Designing a minibinder against an M67 family metallopeptidase

The target is an M67 family metallopeptidase from an unclassified Cenarchaeum.

Target sequence: MRLLKWRGKGIPPSKIIIDKQTLNRLAMHSAECIPNEACGILHGIIKQDTYIVQDVTFVENIAKSPIQFSISNEDTIQAYDNSMDVVGIYHSHPTSLAIPSETDREYMHVNPVAWVIHSGVDHTFRAWHMDDDIHEIAIQTENTA

Starting binder: MSLRDLLAEAGAGRFVAYVDEDGRFIPVPPNEEPSADDDDALPPGVRFWFELITDEPLSEEELRALDAEINAEARRRLAR

Folding the sequences together gives this model.
């Protein structure tokens, strides 16, 4: 087992930008994976305290479970070999709210990116980031400028 | 020396490295590690650091995965 922890952090994220089309794709994929949790990797860029999602890669939940997810080492390697940075992890909760479980928190602790969760209960998205503690961050669906 | 080579050479246990402004990884001896957070002054040119704790030597597959993961995260943090 391994533990990786980063220290001397830069500016923590306060928001994540995900356009409406991408959110619709995430919601549709969440529904397609029921009863199991869906998962995917969010690609994009980080500007200071803002994470900007530009693409999503849907991956197999190898746990095949309605209450947890797992991404293979091969998919993880491919994600980090992508030309865009990994800015976040997406997954779904088919039967619970979009709040990190204890199992999710273990993943978040060792994966300091943005975490976007879809709930099949209320059909909403919430986003989170973990440093020493869990913080909810804002989802902005579009800049109208 | 590449991060992958540094990780392979370190073996199991605790590994700590600074990351400088150029994205270079500088191994830190156990008794010279900074304390967490704002109380420590990092050496000139160092932006942040990480620790890796493993129970067993890393396989080739795990080395590749960690090398990719750590380099990507370092790049993100260097970009701010």
């Amino acid at each position: 087992m391994r533990l990786l922890k980063w220290r001397g952090k830069g500016i923590p994220p306060s928001k994540i930008i995900i356009d409406k089309q991408t959110l619709n794709r995430l919601a549709m994929h969440s529904a397609e994976c029921i009863p199991n949790e869906a998962c995917g990797i969010l690609h994009g860029i980080i500007k200071q305290d803002t994470y900007i999602v530009q693409d999503v890669t849907f991956v197999e939940n190898i746990a095949k479970s309605p209450i947890q997810f797992s991404i293979s080492n091969e998919d993880t390697i491919q994600a980090y070999d992508n030309s865009m940075d990994v800015v976040g992890i997406y997954h779904s909760h088919p039967t619970s709210l979009a709040i990190p479980s204890e199992t999710d928190r273990e993943y978040m602790h060792v994966n300091p990116v943005a975490w976007v969760i879809h709930s099949g209960v209320d059909h909403t998205f919430r986003a989170w980031h973990m440093d020493d503690d869990i913080h909810e961050i804002a989802i902005q669906t579009e800049n109208t400028a | 020396m590449s991060l992958r080579d540094l990780l392979a050479e370190a073996g199991a246990g605790r590994f700590v490295a600074y990351v400088d402004e150029d994205g270079r990884f500088i191994p830190v001896p156990p008794n010279e590690e900074p304390s967490a957070d704002d109380d420590d002054a990092l050496p000139p040119g160092v932006r942040f650091w990480f620790e890796l704790i493993t129970d067993e030597p890393l396989s080739e597959e795990e080395l590749r995965a960690l090398d990719a993961e750590i380099n990507a995260e370092a790049r993100r943090r260097l970009a701010r």

All structures and outcomes here were predicted by computation, and none has been tested in the lab.

1. The first design made the change D40A in a binder loop, and predicted affinity stayed about level. The starting binder had no reliable docked position, and A40 made no lasting contact with the target. The start remained the running best.

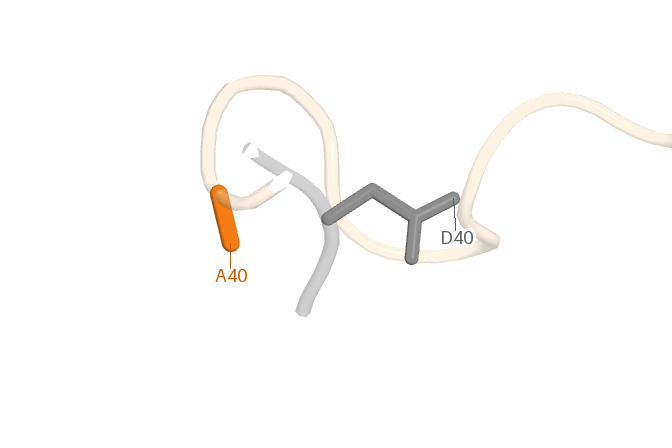
D40A, with the old binder overlaid on the new pose and no target residue close enough to draw; close-ups show old side chains in gray, new ones in orange and target residues in blue. These views use one predicted model apiece and draw its polar contacts as dashes; some don't hold up in repeat predictions, and the text doesn't count them.

2. R75S, in the binder's second helix, made little difference to the calculation. The small serine found no steady partner on the target, and the change was dropped.

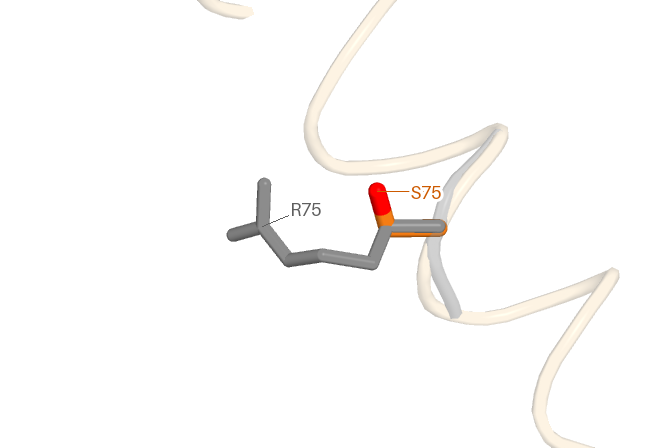
R75S, with the old binder overlaid on the new pose and no target residue within drawing range.

3. With the loop change A36D, predicted affinity was essentially unchanged. Aspartate can pair with arginine, but D36 only grazed the target's R7 and formed no salt bridge. It was not kept.

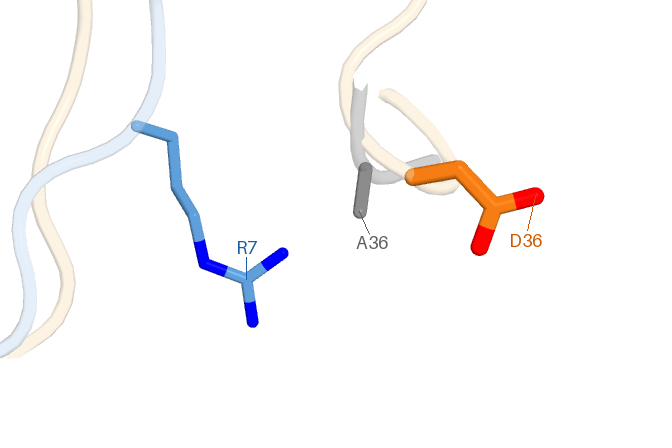
A36D and target R7, with the old binder overlaid on the new pose.

4. F48L, in the binder's third strand, was disfavored by the calculation. Leucine is smaller than phenylalanine and lacks its flat ring, but neither version docked convincingly, so contacts cannot explain the decline. F48 stayed.

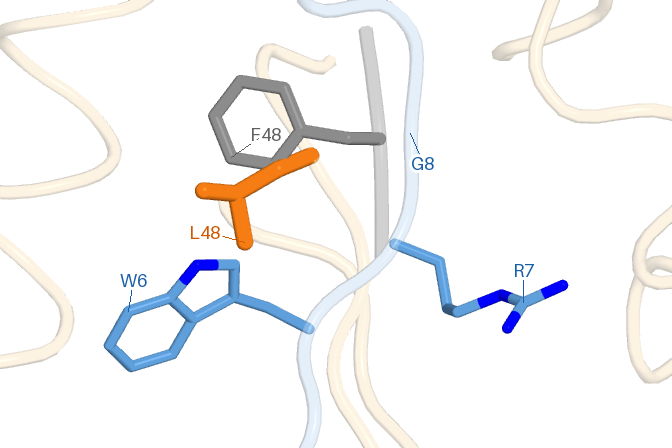
F48L with target W6, R7 and G8.

5. R76Y put an aromatic ring on the second helix and left predicted affinity about where it was. The tyrosine rested against the target's I46, a reasonable hydrophobic pairing that brought no clear benefit. The arginine was retained.

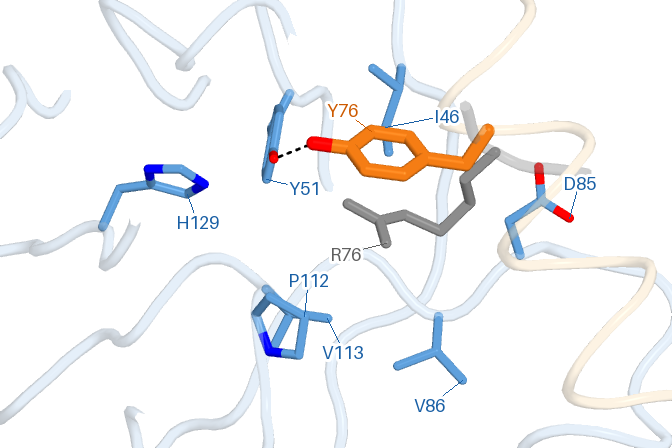
R76Y among target residues including I46, Y51, V86 and P112.

6. The calculation was indifferent to R80K, at the binder's C-terminus. One positive side chain replaced another, and the binder still lacked a dependable pose. The start was still the running best.

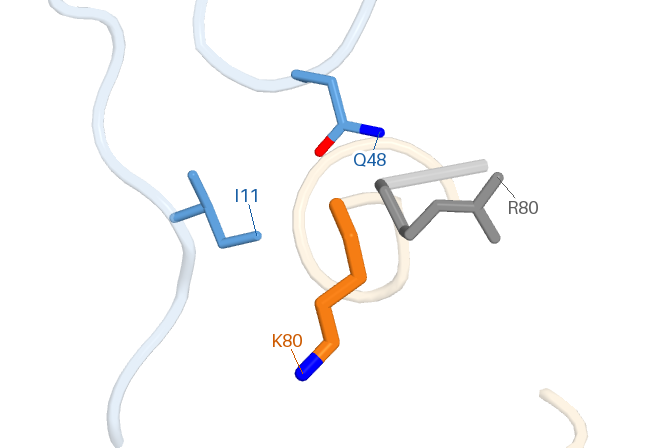
R80K with target I11 and Q48.

7. E69K reversed a charge on the second helix, and predicted affinity rose sharply. Where the docking had been uncertain, K69 now lay against the target's Y80 and N111 and hydrogen-bonded to N111. Lysine probably suits this spot because its long hydrocarbon stem can cover an aromatic ring while its tip donates a hydrogen bond, which a charged glutamate cannot do. This became the running best.

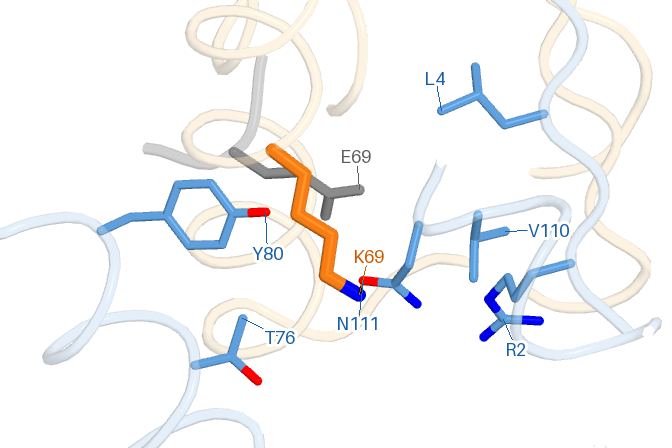
E69K with nearby target residues, including T76, Y80, V110 and N111.

8. Adding R80Q was favored by the calculation. R80 had simply leaned on the target's I11, whereas Q80 touched both G10 and I11 and hydrogen-bonded to the I11 backbone. The binder's R76 also moved its hydrogen bond from the backbone of target V86 to that of I11, while binder D37 lost its packing and salt bridge with target R7. The shorter, neutral amide seems to have helped the end of the helix settle against this target loop. The change was carried forward.

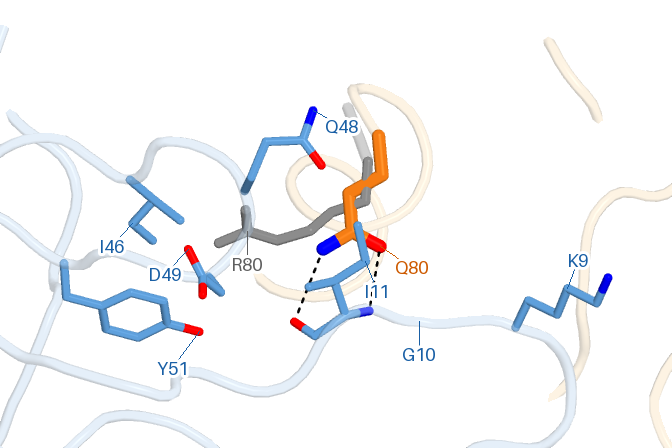
R80Q with surrounding target residues, including K9, G10, I11 and Q48.

9. The next design combined I53M in the third strand with D55H in the following loop, and predicted affinity fell steeply. M53 kept the backbone hydrogen bond to target L3 but lost the packing that isoleucine had provided there. H55 still touched target M1, but the aspartate's hydrogen bond to the M1 backbone and its salt bridge with R2 were gone. Binder R76 also let go of the I11 backbone. Losing a branched, strand-friendly residue or a negative charge could each have hurt, and the design did not separate them. Both changes were discarded.

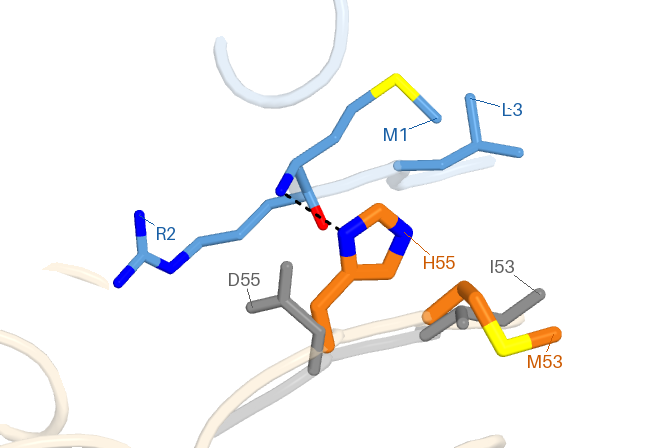
I53M and D55H with target M1, R2 and L3.

10. Two loop changes, D39P and R47D, together produced a large rise in predicted affinity. D39 had rested on the target's K9, and P39 had no stable contact. Position 47 went the other way: the arginine had no regular partner, but D47 packed against K9 and formed a backbone-to-backbone hydrogen bond with it. Binder F48 also reached target G8, and binder R77 gained a hydrogen bond to the K9 backbone and took over contact with G10 from Q80. An acid may approach this lysine- and arginine-rich stretch more easily, and proline may stiffen its loop, but neither change was tested alone. The pair entered the running best.

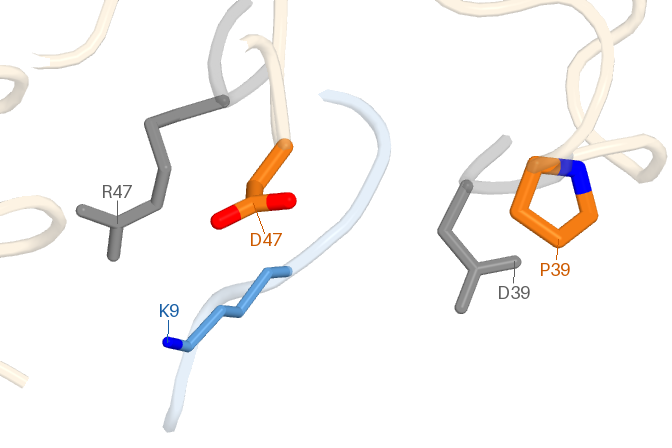
R47D and D39P with target K9.

11. E51T, in the third strand, hardly moved predicted affinity. T51 preserved the backbone hydrogen bond to target K5 and gave up the glutamate's salt bridge with R7. That ion pair may have been worth little, or threonine's preference for strands may have offset its loss. The running best kept E51.

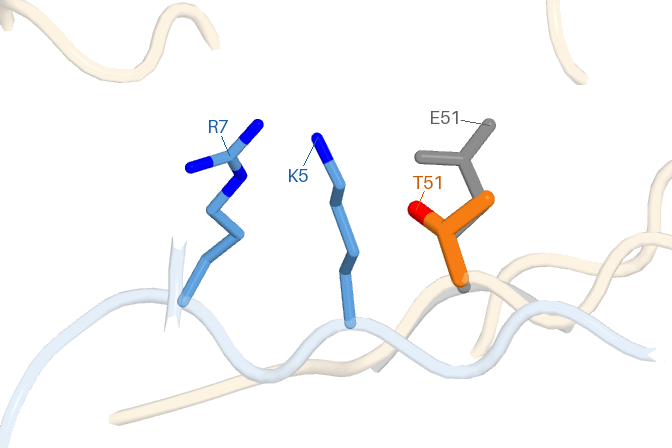
E51T with target K5 and R7.

12. W49Q in the third strand, paired with E73K in the second helix, was strongly disfavored by the calculation. W49 had hydrogen-bonded to target R7 through the backbone and covered R7 and G8, while E73 had packed against target W6 and P112. After the changes, the binder had no trustworthy pose. Removing a broad ring or adding positive charge near a basic strand might be responsible, but the blame cannot be divided. Neither was kept.

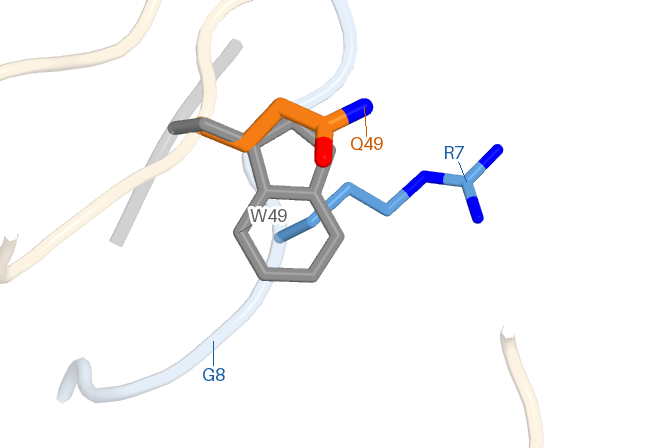
W49Q with target R7 and G8, the variant overlaid on the earlier design's pose.

13. Predicted affinity dropped heavily with V19Y, in the binder's first strand. V19 had only brushed the target's W6, yet with tyrosine the docking became uncertain. So faint a contact does not explain the loss, though the much bulkier ring may have crowded the interface or the binder's own core. Valine stayed.

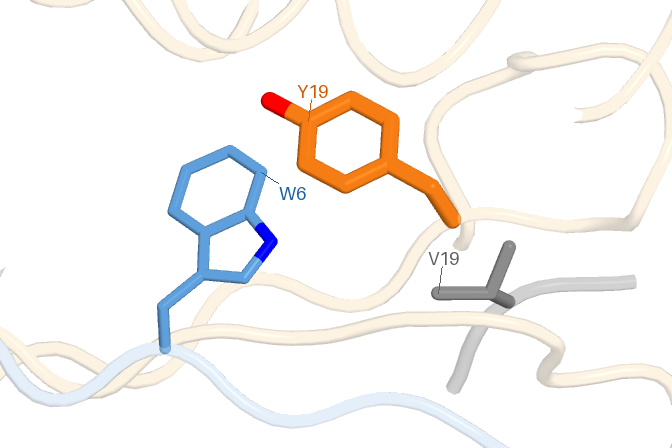
V19Y with target W6.

14. E62L, in the second helix, lowered predicted affinity. E62 had formed a salt bridge with the target's R2, whereas L62 merely skimmed target N73. Contacts around the target's N-terminus also shifted: binder D55 lost its hydrogen bonds and packing with M1 and moved against R2, L52 met M1, and I53 made a backbone hydrogen bond with R2. The acid had perhaps held this end of the target in place. The change was rejected.

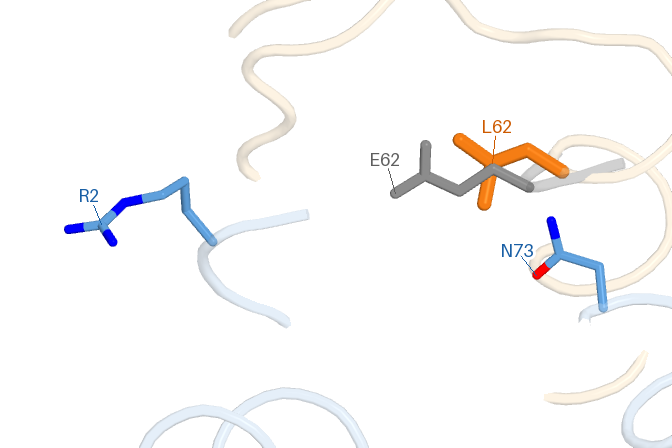
E62L with target R2 and N73.

15. The calculation strongly disfavored D55M, in the loop after the third strand. D55 had packed on target M1 and hydrogen-bonded to its backbone, and with methionine no reliable pose remained. This fit the earlier result for the design containing D55H, and suggested that a short acidic side chain suits the target's positively charged N-terminus. D55 was retained.

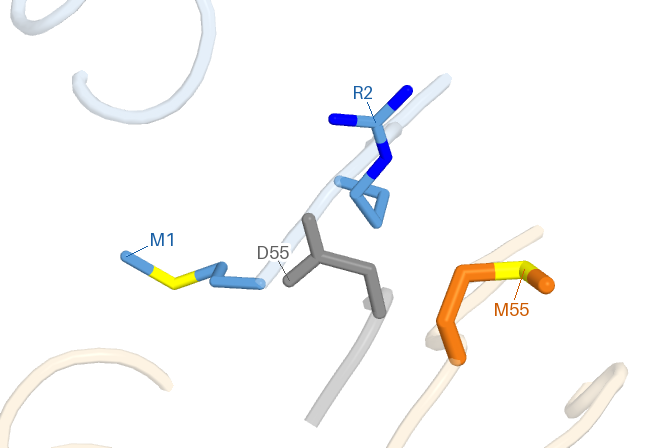
D55M with target M1 and R2.

16. With E62Q, back in the second helix, predicted affinity fell. Glutamine has nearly the shape of glutamate but no charge, and Q62 traded the salt bridge with target R2 for a glancing touch on N73. Binder D55 again lost its hold on target M1, which L52 and T54 now touched, and I53 again bonded to the R2 backbone. Since polar and hydrophobic replacements both fared worse, the negative charge was probably what mattered. E62 stayed.

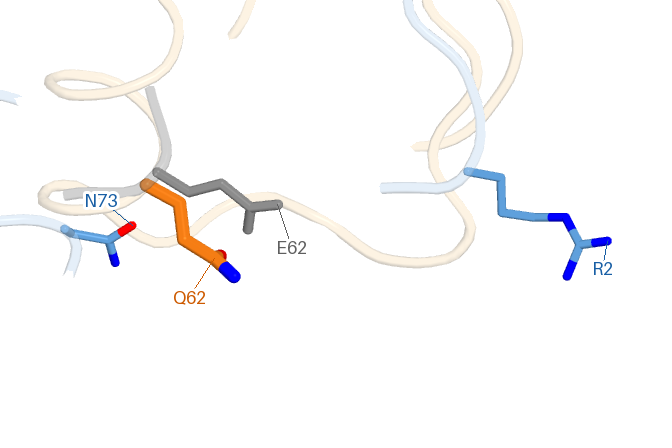
E62Q with target R2 and N73.

The best design overall was the tenth, carrying E69K, R80Q, D39P and R47D. Its predicted affinity was far above that of the start, and its interface was modelled with confidence.

Final binder: MSLRDLLAEAGAGRFVAYVDEDGRFIPVPPNEEPSADDPDALPPGVDFWFELITDEPLSEEELRALDAKINAEARRRLAQ

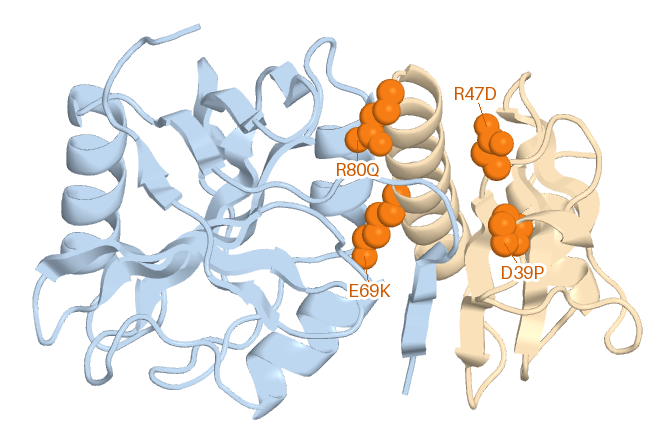
The final complex, with the target in pale blue, the binder in pale orange and side chains that differ from the start as orange spheres.

The predictions favor a binder that lays a strand alongside the target's N-terminal segment. Binder D47, W49, E51, I53 and D55 made backbone hydrogen bonds to target K9, R7, K5, L3 and M1, respectively. Hydrophobic side chains accompanied this pairing, with F48, F50, L52 and I70 covering the target's L4 and W6 between them, and W49 lying over R7 and G8. Acids were favored at 55 and 62, near target M1 and R2, while the acid at 51 could give way to threonine. D47 and P39 were supported only as a pair.

The second helix supplied the other main contact surface. There the calculation favors lysine at 69, against target Y80 and N111, and glutamine at 80, bonded to the I11 backbone. In the final model, R76 and R77 also gripped the backbone of that target loop, and the small A65, A68 and A72 sat against the target helix bearing N73, T76 and Y80. The predictions argue against neutralizing 55 or 62, putting a bulky ring at 19, or making the paired changes I53M with D55H or W49Q with E73K.